# Substitutions in an antibody Fv modelled against a phage terminase large subunit-like protein

The target was a phage terminase large subunit-like protein from Sphingomonas, possibly a single domain of it.

Target sequence: MLTGDDAIARIKLCTATGGQVLGVDGIEIAAEGHVGRLDLILDLSARAITPEAAGQEAIGFVGAHAADNILFDVVTGHPEDVA

Starting Fv: VH: QVQLQQSGPELVRPGVSVKISCKGSGYTFNDGAIHWVKQSHAKSLEWIGVFYPPKGNTNYNQKFKGRATMTVDKSSSTAYMELARLTSEDSAIYYCARVTVENYILSAMDYWGQGTSVTVSS VL: DIVLTQSPASLAVSLGQRATISCRASESLSVLNNNYLNWFQQKPGQPPKLLISAASNLESGVPARFIGSGSGTDFSLNIHPVEEDDTAMYFCQQDLLNPATFGGGTKLEIK

A model of the two together, with the target as the first chain:
Amino acid sequence: MLTGDDAIARIKLCTATGGQVLGVDGIEIAAEGHVGRLDLILDLSARAITPEAAGQEAIGFVGAHAADNILFDVVTGHPEDVA
Amino acid sequence: QVQLQQSGPELVRPGVSVKISCKGSGYTFNDGAIHWVKQSHAKSLEWIGVFYPPKGNTNYNQKFKGRATMTVDKSSSTAYMELARLTSEDSAIYYCARVTVENYILSAMDYWGQGTSVTVSS
Amino acid sequence: DIVLTQSPASLAVSLGQRATISCRASESLSVLNNNYLNWFQQKPGQPPKLLISAASNLESGVPARFIGSGSGTDFSLNIHPVEEDDTAMYFCQQDLLNPATFGGGTKLEIK
Repeated sequence: MLTGDDAIARIKLCTATGGQVLGVDGIEIAAEGHVGRLDLILDLSARAITPEAAGQEAIGFVGAHAADNILFDVVTGHPEDVA
Repeated sequence: QVQLQQSGPELVRPGVSVKISCKGSGYTFNDGAIHWVKQSHAKSLEWIGVFYPPKGNTNYNQKFKGRATMTVDKSSSTAYMELARLTSEDSAIYYCARVTVENYILSAMDYWGQGTSVTVSS
Repeated sequence: DIVLTQSPASLAVSLGQRATISCRASESLSVLNNNYLNWFQQKPGQPPKLLISAASNLESGVPARFIGSGSGTDFSLNIHPVEEDDTAMYFCQQDLLNPATFGGGTKLEIK
């Protein structure tokens, strides 16, 4: 789970080196723990788009939803690109 | 001291391929990426692509995809870029440039090779 | 592709004065706390040299008289005071999205 800035860095590293971003999940930090948000799910895995277009959408998604209480999980076609 | 040493000038005929080398020293070559950049006589700069040695990943500018091939010999810390089916429009200076990765963050192109002049005479 | 438009194409500045070079991007290069715009200097017969990364981060060994600023789509490089050694071409470059793209360049002369 990553801050908005760290998520952007991971997306860029993946995309810039030819990897495919498959999605981004927003996770809320709440008093009782971390809560998955259905309204904070970007799923690119079923779309016929270029790595660059997927990266652009993922960066936009993180930029639009970043907040102090929101973390992100970036999903790629190469898991080591995010680890 | 970080250094990228490129191969010497090339004078070739149209339709031939050229393969340019770029040897890195003074840093851990396999920890970063190598970019290739074309500079035409109009002084415009065009990005050709990037090779990422740790996994062998590549990303090509679509303008060059299918004609440019980037490879790396990790044991000699040397990157290569081959450009096929040359025309007079390919006459240019070709640079390699280093990018490092620290804590998953890509740097800018902070060190460049001296450039390799390619002249395609018809 | 993200288009970078530099202005002016050339300028002549008196020794000791200020030079200002502008770079405009076709879409925002700012995401959260980061600006994905770099500045390069290129002297005749030499490769480009990185001056500024992330819009405003001065690279090691580069004099403090080079100042990068801006955000969004509008960025500038200021050189004050200009010195004889500053005669060169200057390029902005974005690294937000592939393909990486460069501005058309600005020629600076000391008159």

The site was mainly helical. One stretch of the target presented D5, I8, K12, L13 and T17, while another contributed E52, Q56 and I59. Every structure and binding outcome described here was computed, and none was measured.

Numbering runs sequentially along each chain. Antibody residues are marked VH or VL, and unmarked residues belong to the target. Each variant was compared with the parent sequence, the best design up to that point.

## 1. VL Y36V and VL N98G

VL Y36, in CDR-L1, lay against K12, and VL N98, in CDR-L3, hydrogen-bonded to the backbone of A16. With both replaced, the model judged binding far less likely.

No reliable complex emerged. Valine lacks the reach of tyrosine and glycine has no side chain to offer a hydrogen bond, so either loss could have been responsible.

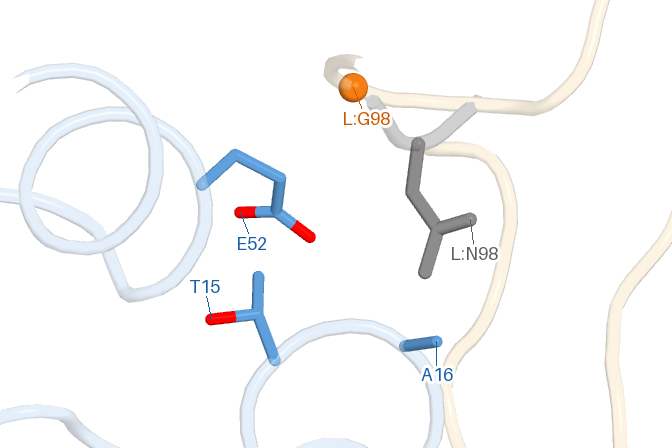
VL N98G near target T15, A16 and E52, with variant and parent superposed; in all close-ups the old side chain is gray, the new one orange and the target blue. Here and below, any dashes link polar atoms that lie close in one sampled model; a bond that most other predictions lack is treated as absent in the text.

## 2. VH Y104V and VL N33G

In the parent sequence, VH Y104 of CDR-H3 covered R10 and L13, while VL N33 of CDR-L1 hydrogen-bonded to D5. This variant was also much less likely to bind, by the model.

Its position on the target was uncertain. Removing both a broad aromatic surface and a partner for the D5 carboxylate probably weakened two separate parts of the interface.

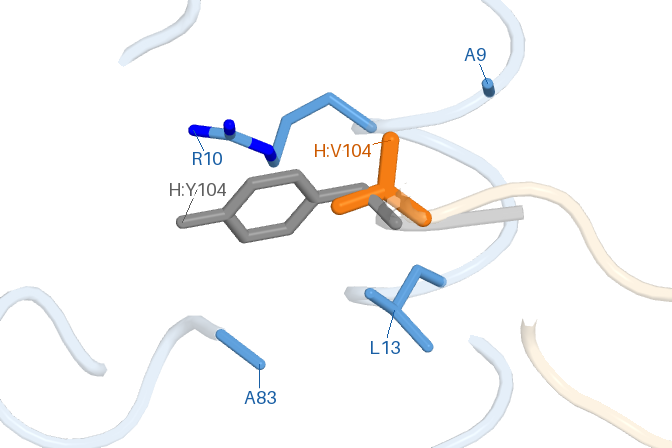
VH Y104V beside target A9, R10, L13 and A83.

## 3. VL L32F and VL L97I

VL L32, in CDR-L1, rested among G4, D5, G63 and A66, and VL L97, in CDR-L3, touched Q56. The predicted chance of binding fell steeply.

The model could not place the Fv with confidence. Both substitutions preserved hydrophobicity, so altered shape was a possible cause, but no contacts were available to test this.

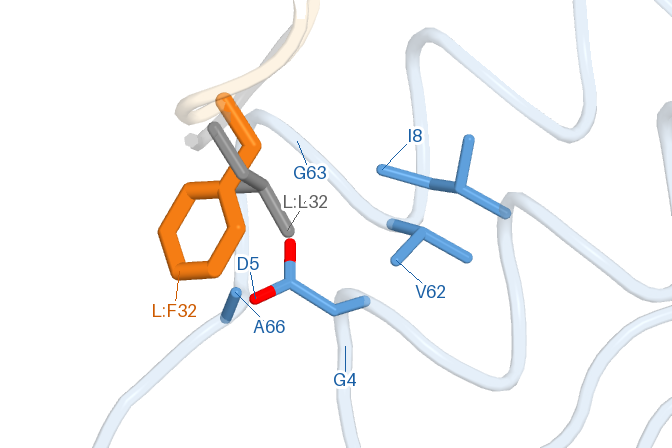
VL L32F among target G4, D5, I8, V62, G63 and A66.

## 4. VL L32A and VL L96W

Here VL L32 was shortened at its patch around G4 and A66, and tryptophan replaced VL L96, whose backbone hydrogen-bonded to K12. The model found the variant about as likely to bind, and the parent sequence was kept.

VL A32 touched only I8. VL W96 retained the backbone bond and packed against K12 and I59, but VL V31 lost I8 and I59, and VL N34 lost its bond to D5. Gains in CDR-L3 may have offset losses in CDR-L1.

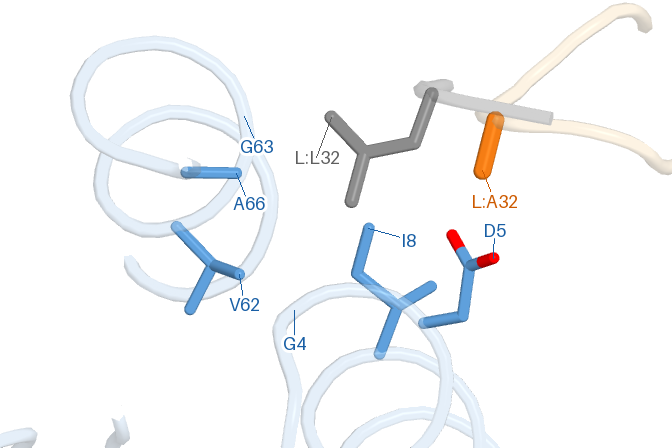
VL L32A among target G4, D5, I8, V62, G63 and A66.

## 5. VH K55R and VL L96E

VH K55, in CDR-H2, contacted E80, and VL L96 made its backbone bond to K12. The modelled likelihood of binding was essentially unchanged, so neither substitution was adopted.

The Fv nevertheless sat differently, with VH R55 against T17 and H78, and VL E96 bonded backbone to backbone with T50. The similar outcome therefore did not show that the original interface tolerated these residues.

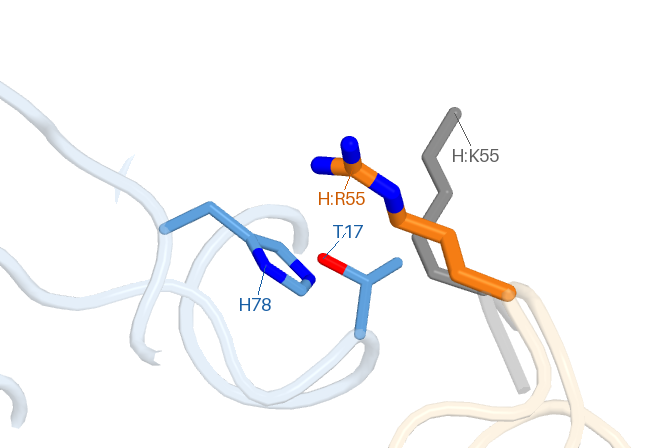
VH K55R near target T17 and H78, with parent and variant superposed.

## 6. VH Y52L and VH T58Q

Both positions lay in CDR-H2, where VH Y52 packed against T17 and VH T58 only grazed T17 and G18. By the model, the variant was more likely to bind, and it became the parent sequence.

VH L52 still met T17, and VH Q58 formed a backbone-to-backbone hydrogen bond with it. VH N59 gained contact with T17 and a bond to the A16 backbone, while VL L96 reached I59. The loop apparently settled closer to the target, although neither substitution could be credited alone.

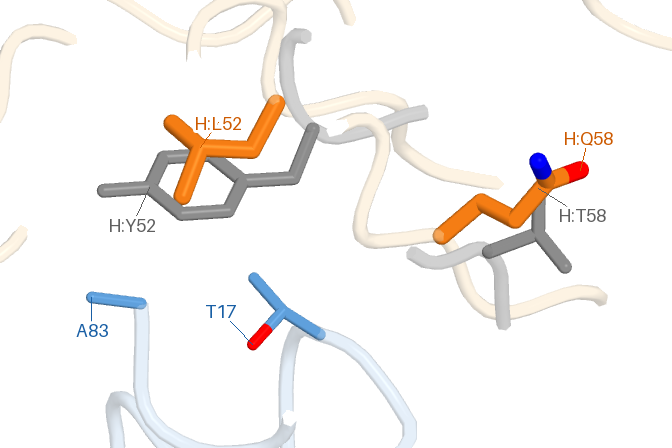
VH Y52L and VH T58Q with target T17 and A83.

## 7. VH V99E and VH V101I

Within CDR-H3, VH V99 had no persistent target contact, whereas VH V101 packed against L13. Predicted binding became less likely, and the pair was discarded.

VH E99 found no steady partner and VH I101 merely brushed L13, although VH Y104 gained V82. An unpaired charge or an extra methylene may have shifted the loop, loosening its fit around L13.

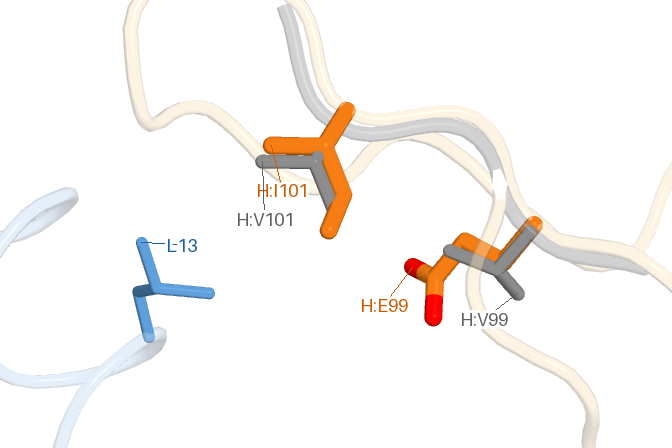
VH V101I and VH V99E with target L13.

## 8. VH Y104S and VL V31T

VH Y104 lay over R10 and L13, and VL V31, in CDR-L1, sat against I8 and I59. The model rated this variant far less likely to bind.

It yielded no dependable structure. Serine removed the ring, and threonine placed a hydroxyl where two isoleucines would favor a methyl group. Either could have cost hydrophobic packing.

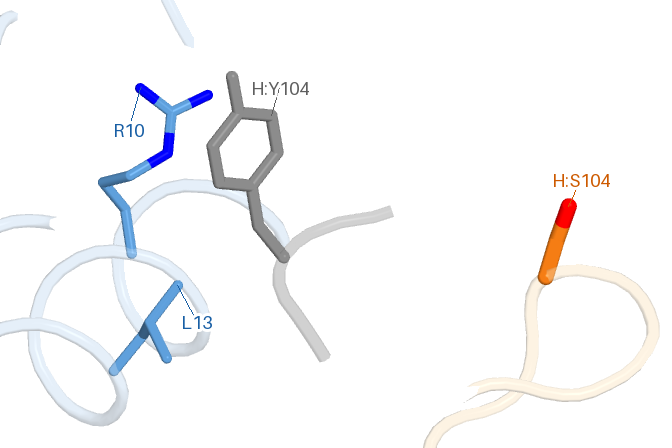
VH Y104S beside target R10 and L13, with variant and parent superposed.

## 9. VH N59W and VL L32I

VH N59 hydrogen-bonded to E52 and the backbones of T15 and A16, and also touched T17 and G18. VL L32 occupied the patch around G4 and A66. Changing both made binding much less likely in the model.

No docking arrangement was convincing. Tryptophan probably could not reproduce the compact amide's hydrogen bonds, though the isoleucine may also have contributed.

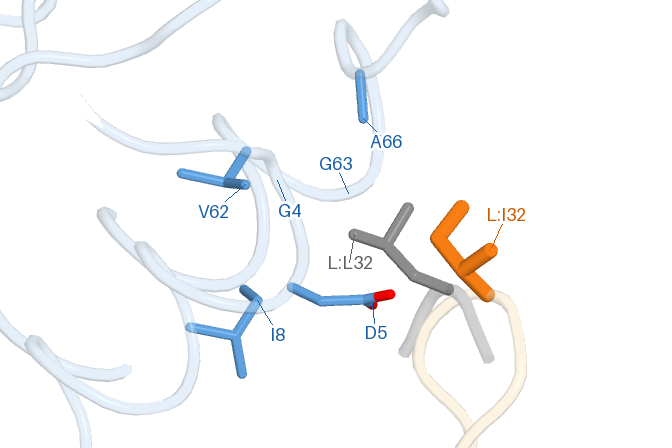
VL L32I among target G4, D5, I8, V62, G63 and A66, with variant and parent superposed.

## 10. VH Q58T and VH S107H

VH Q58, bonded through its backbone to T17, reverted to threonine, and histidine replaced VH S107, a CDR-H3 residue without lasting target contact. A large drop in the predicted likelihood of binding followed.

The complex was not confidently modelled. Threonine had been tolerated in the starting design, which cast suspicion on histidine crowding CDR-H3, but the reversion was never tested alone beside VH L52.

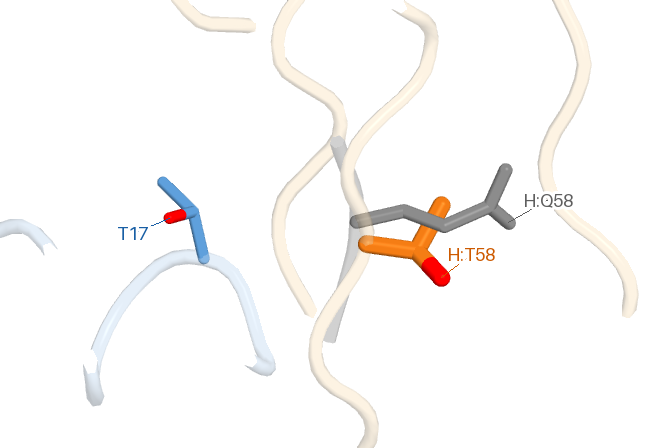
VH Q58T beside target T17.

## 11. VH V50I and VL L32Y

VH V50, in CDR-H2, made marginal contact with A16, while VL L32 met G4, D5, G63 and A66. The model considered this variant more likely to bind, and both substitutions entered the parent sequence.

VH I50 remained marginal. VL Y32 exchanged G63 for A67 and hydrogen-bonded to D68, a bond unavailable to leucine or phenylalanine. VL N33 added packing against D5, VL Y36 reached I8, and VL N98 moved its hydrogen bond from the A16 backbone to that of T15. The richer CDR-L1 contacts plausibly helped, although the two substitutions were not separated.

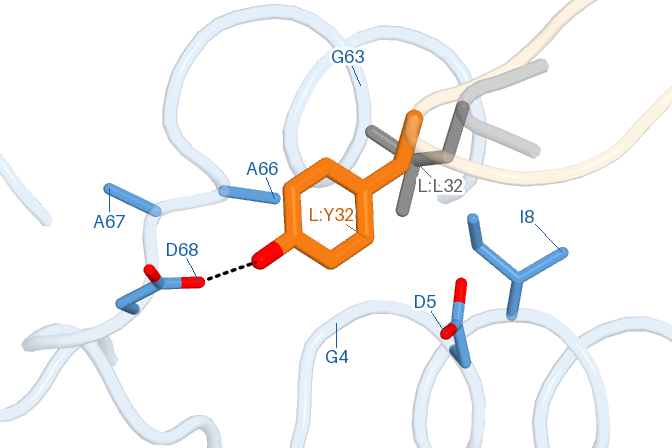
VL L32Y among target G4, D5, I8, G63, A66, A67 and D68.

## 12. VL D95R and VL L97Y

In CDR-L3, the backbone of VL D95 hydrogen-bonded to K12, and VL L97 lay against Q56. The resulting Fv was far less likely to bind, according to the model.

It adopted another orientation, in which VL R95 packed against and hydrogen-bonded to H78, which VL Y97 scarcely reached. Reversing the charge beside K12 may have made the original site repulsive.

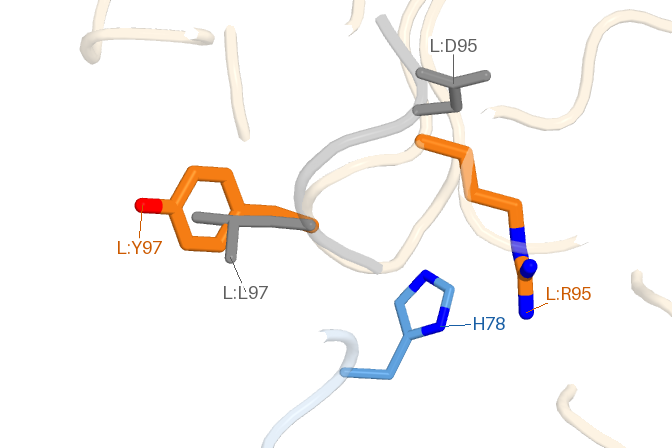
VL D95R and VL L97Y near target H78, with parent and variant superposed.

## 13. VL Y32V and VL L97Y

VL Y32 contacted G4, D5, A66 and A67 and bonded to D68, while VL L97 touched Q56. The modelled likelihood of binding rose, and this variant became the parent sequence.

VL V32 kept G4, D5 and A66, so the D68 bond was dispensable. VL Y97 spanned Q56 and I59. VL D95 gained a salt bridge with K12, VL L96 packed against that lysine, and VL N33 added a backbone bond to D5, although VH N57 lost T17 and VL N98 lost its T15 bond. Closer engagement of K12 and I59 probably outweighed the losses. This also implicated the arginine in variant 12, which shared VL L97Y.

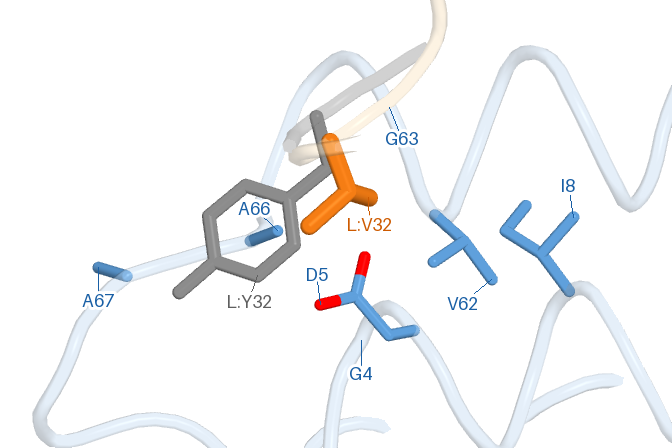
VL Y32V among target G4, D5, I8, V62, G63, A66 and A67.

## 14. VL Y36R and VL L96T

VL Y36 packed against I8 and K12, and VL L96 against K12 and I59. By the model, replacing them left the Fv much less likely to bind.

The antibody relocated, placing VL R36 against D39 and VL T96 against R37, with a backbone bond to L38. The likely cause was lost nonpolar cover for K12, perhaps compounded by a positive charge beside it.

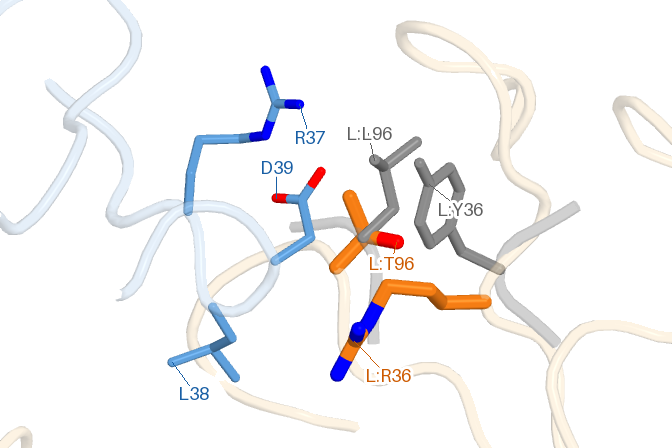
VL L96T and VL Y36R near target R37, L38 and D39, with parent and variant superposed.

## 15. VH L52P and VL Y36H

VH L52 touched T17 and V82, and VL Y36 lay against I8 and K12. The prediction for this pair was a sharply reduced chance of binding.

No trustworthy complex was obtained. Proline may have distorted CDR-H2, while the smaller, more polar histidine may have covered I8 and K12 poorly.

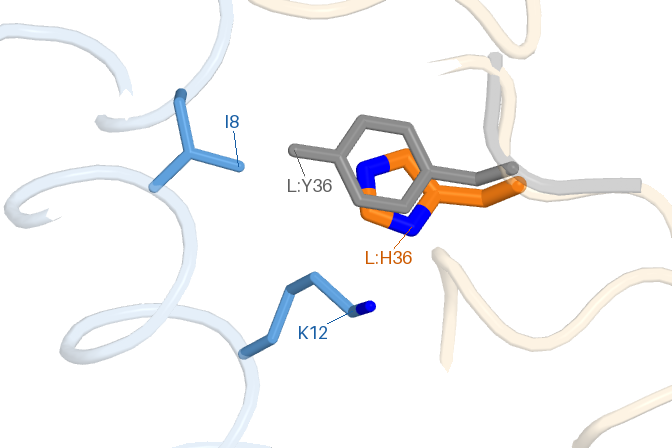
VL Y36H beside target I8 and K12, with variant and parent superposed.

## The resulting design and the target's preferences

Variant 13 was the best overall, carrying VH V50I, VH Y52L, VH T58Q, VL L32V and VL L97Y. Its interface was confidently modelled, and it was predicted to be far more likely to bind than the starting Fv.

Final Fv: VH: QVQLQQSGPELVRPGVSVKISCKGSGYTFNDGAIHWVKQSHAKSLEWIGIFLPPKGNQNYNQKFKGRATMTVDKSSSTAYMELARLTSEDSAIYYCARVTVENYILSAMDYWGQGTSVTVSS VL: DIVLTQSPASLAVSLGQRATISCRASESLSVVNNNYLNWFQQKPGQPPKLLISAASNLESGVPARFIGSGSGTDFSLNIHPVEEDDTAMYFCQQDLYNPATFGGGTKLEIK

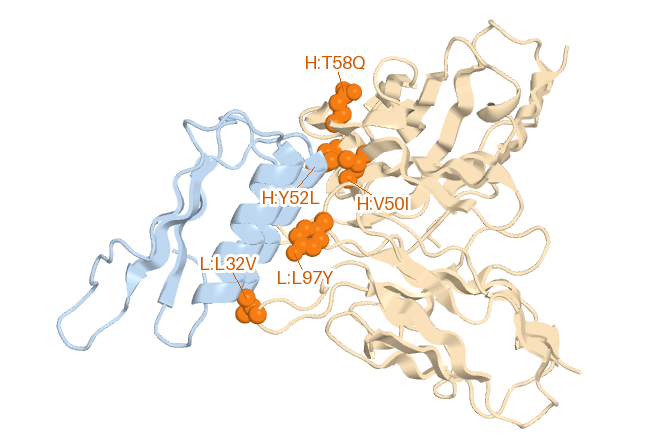
The whole final complex, with the target pale blue, the Fv pale orange and side chains that differ from the start as orange spheres.

The predictions favored nonpolar cover for the exposed helical surfaces: VH V101, VH Y104 and VH L106 over L13, VL V31 between I8 and I59, VL Y97 across Q56 and I59, and VH L52 against T17 and V82. They also favored compact amides, with VL N33 and VL N34 bonding to D5, VH N59 to the T15 and A16 backbones, and VL N98 to E52. K12 was best served by an acid at VL 95, with tyrosine at VL 36 and leucine at VL 96 packed against it. VL 32 accepted several sizes, with valine in the best design.

Because every substitution was made in a pair, the cautions remain inferences. The predictions argued against positive charge near K12, replacing the tyrosines at VH 104 and VL 36, removing the hydrogen-bonding asparagines, and adding bulk or charge at CDR-H3 positions that did not contact the target.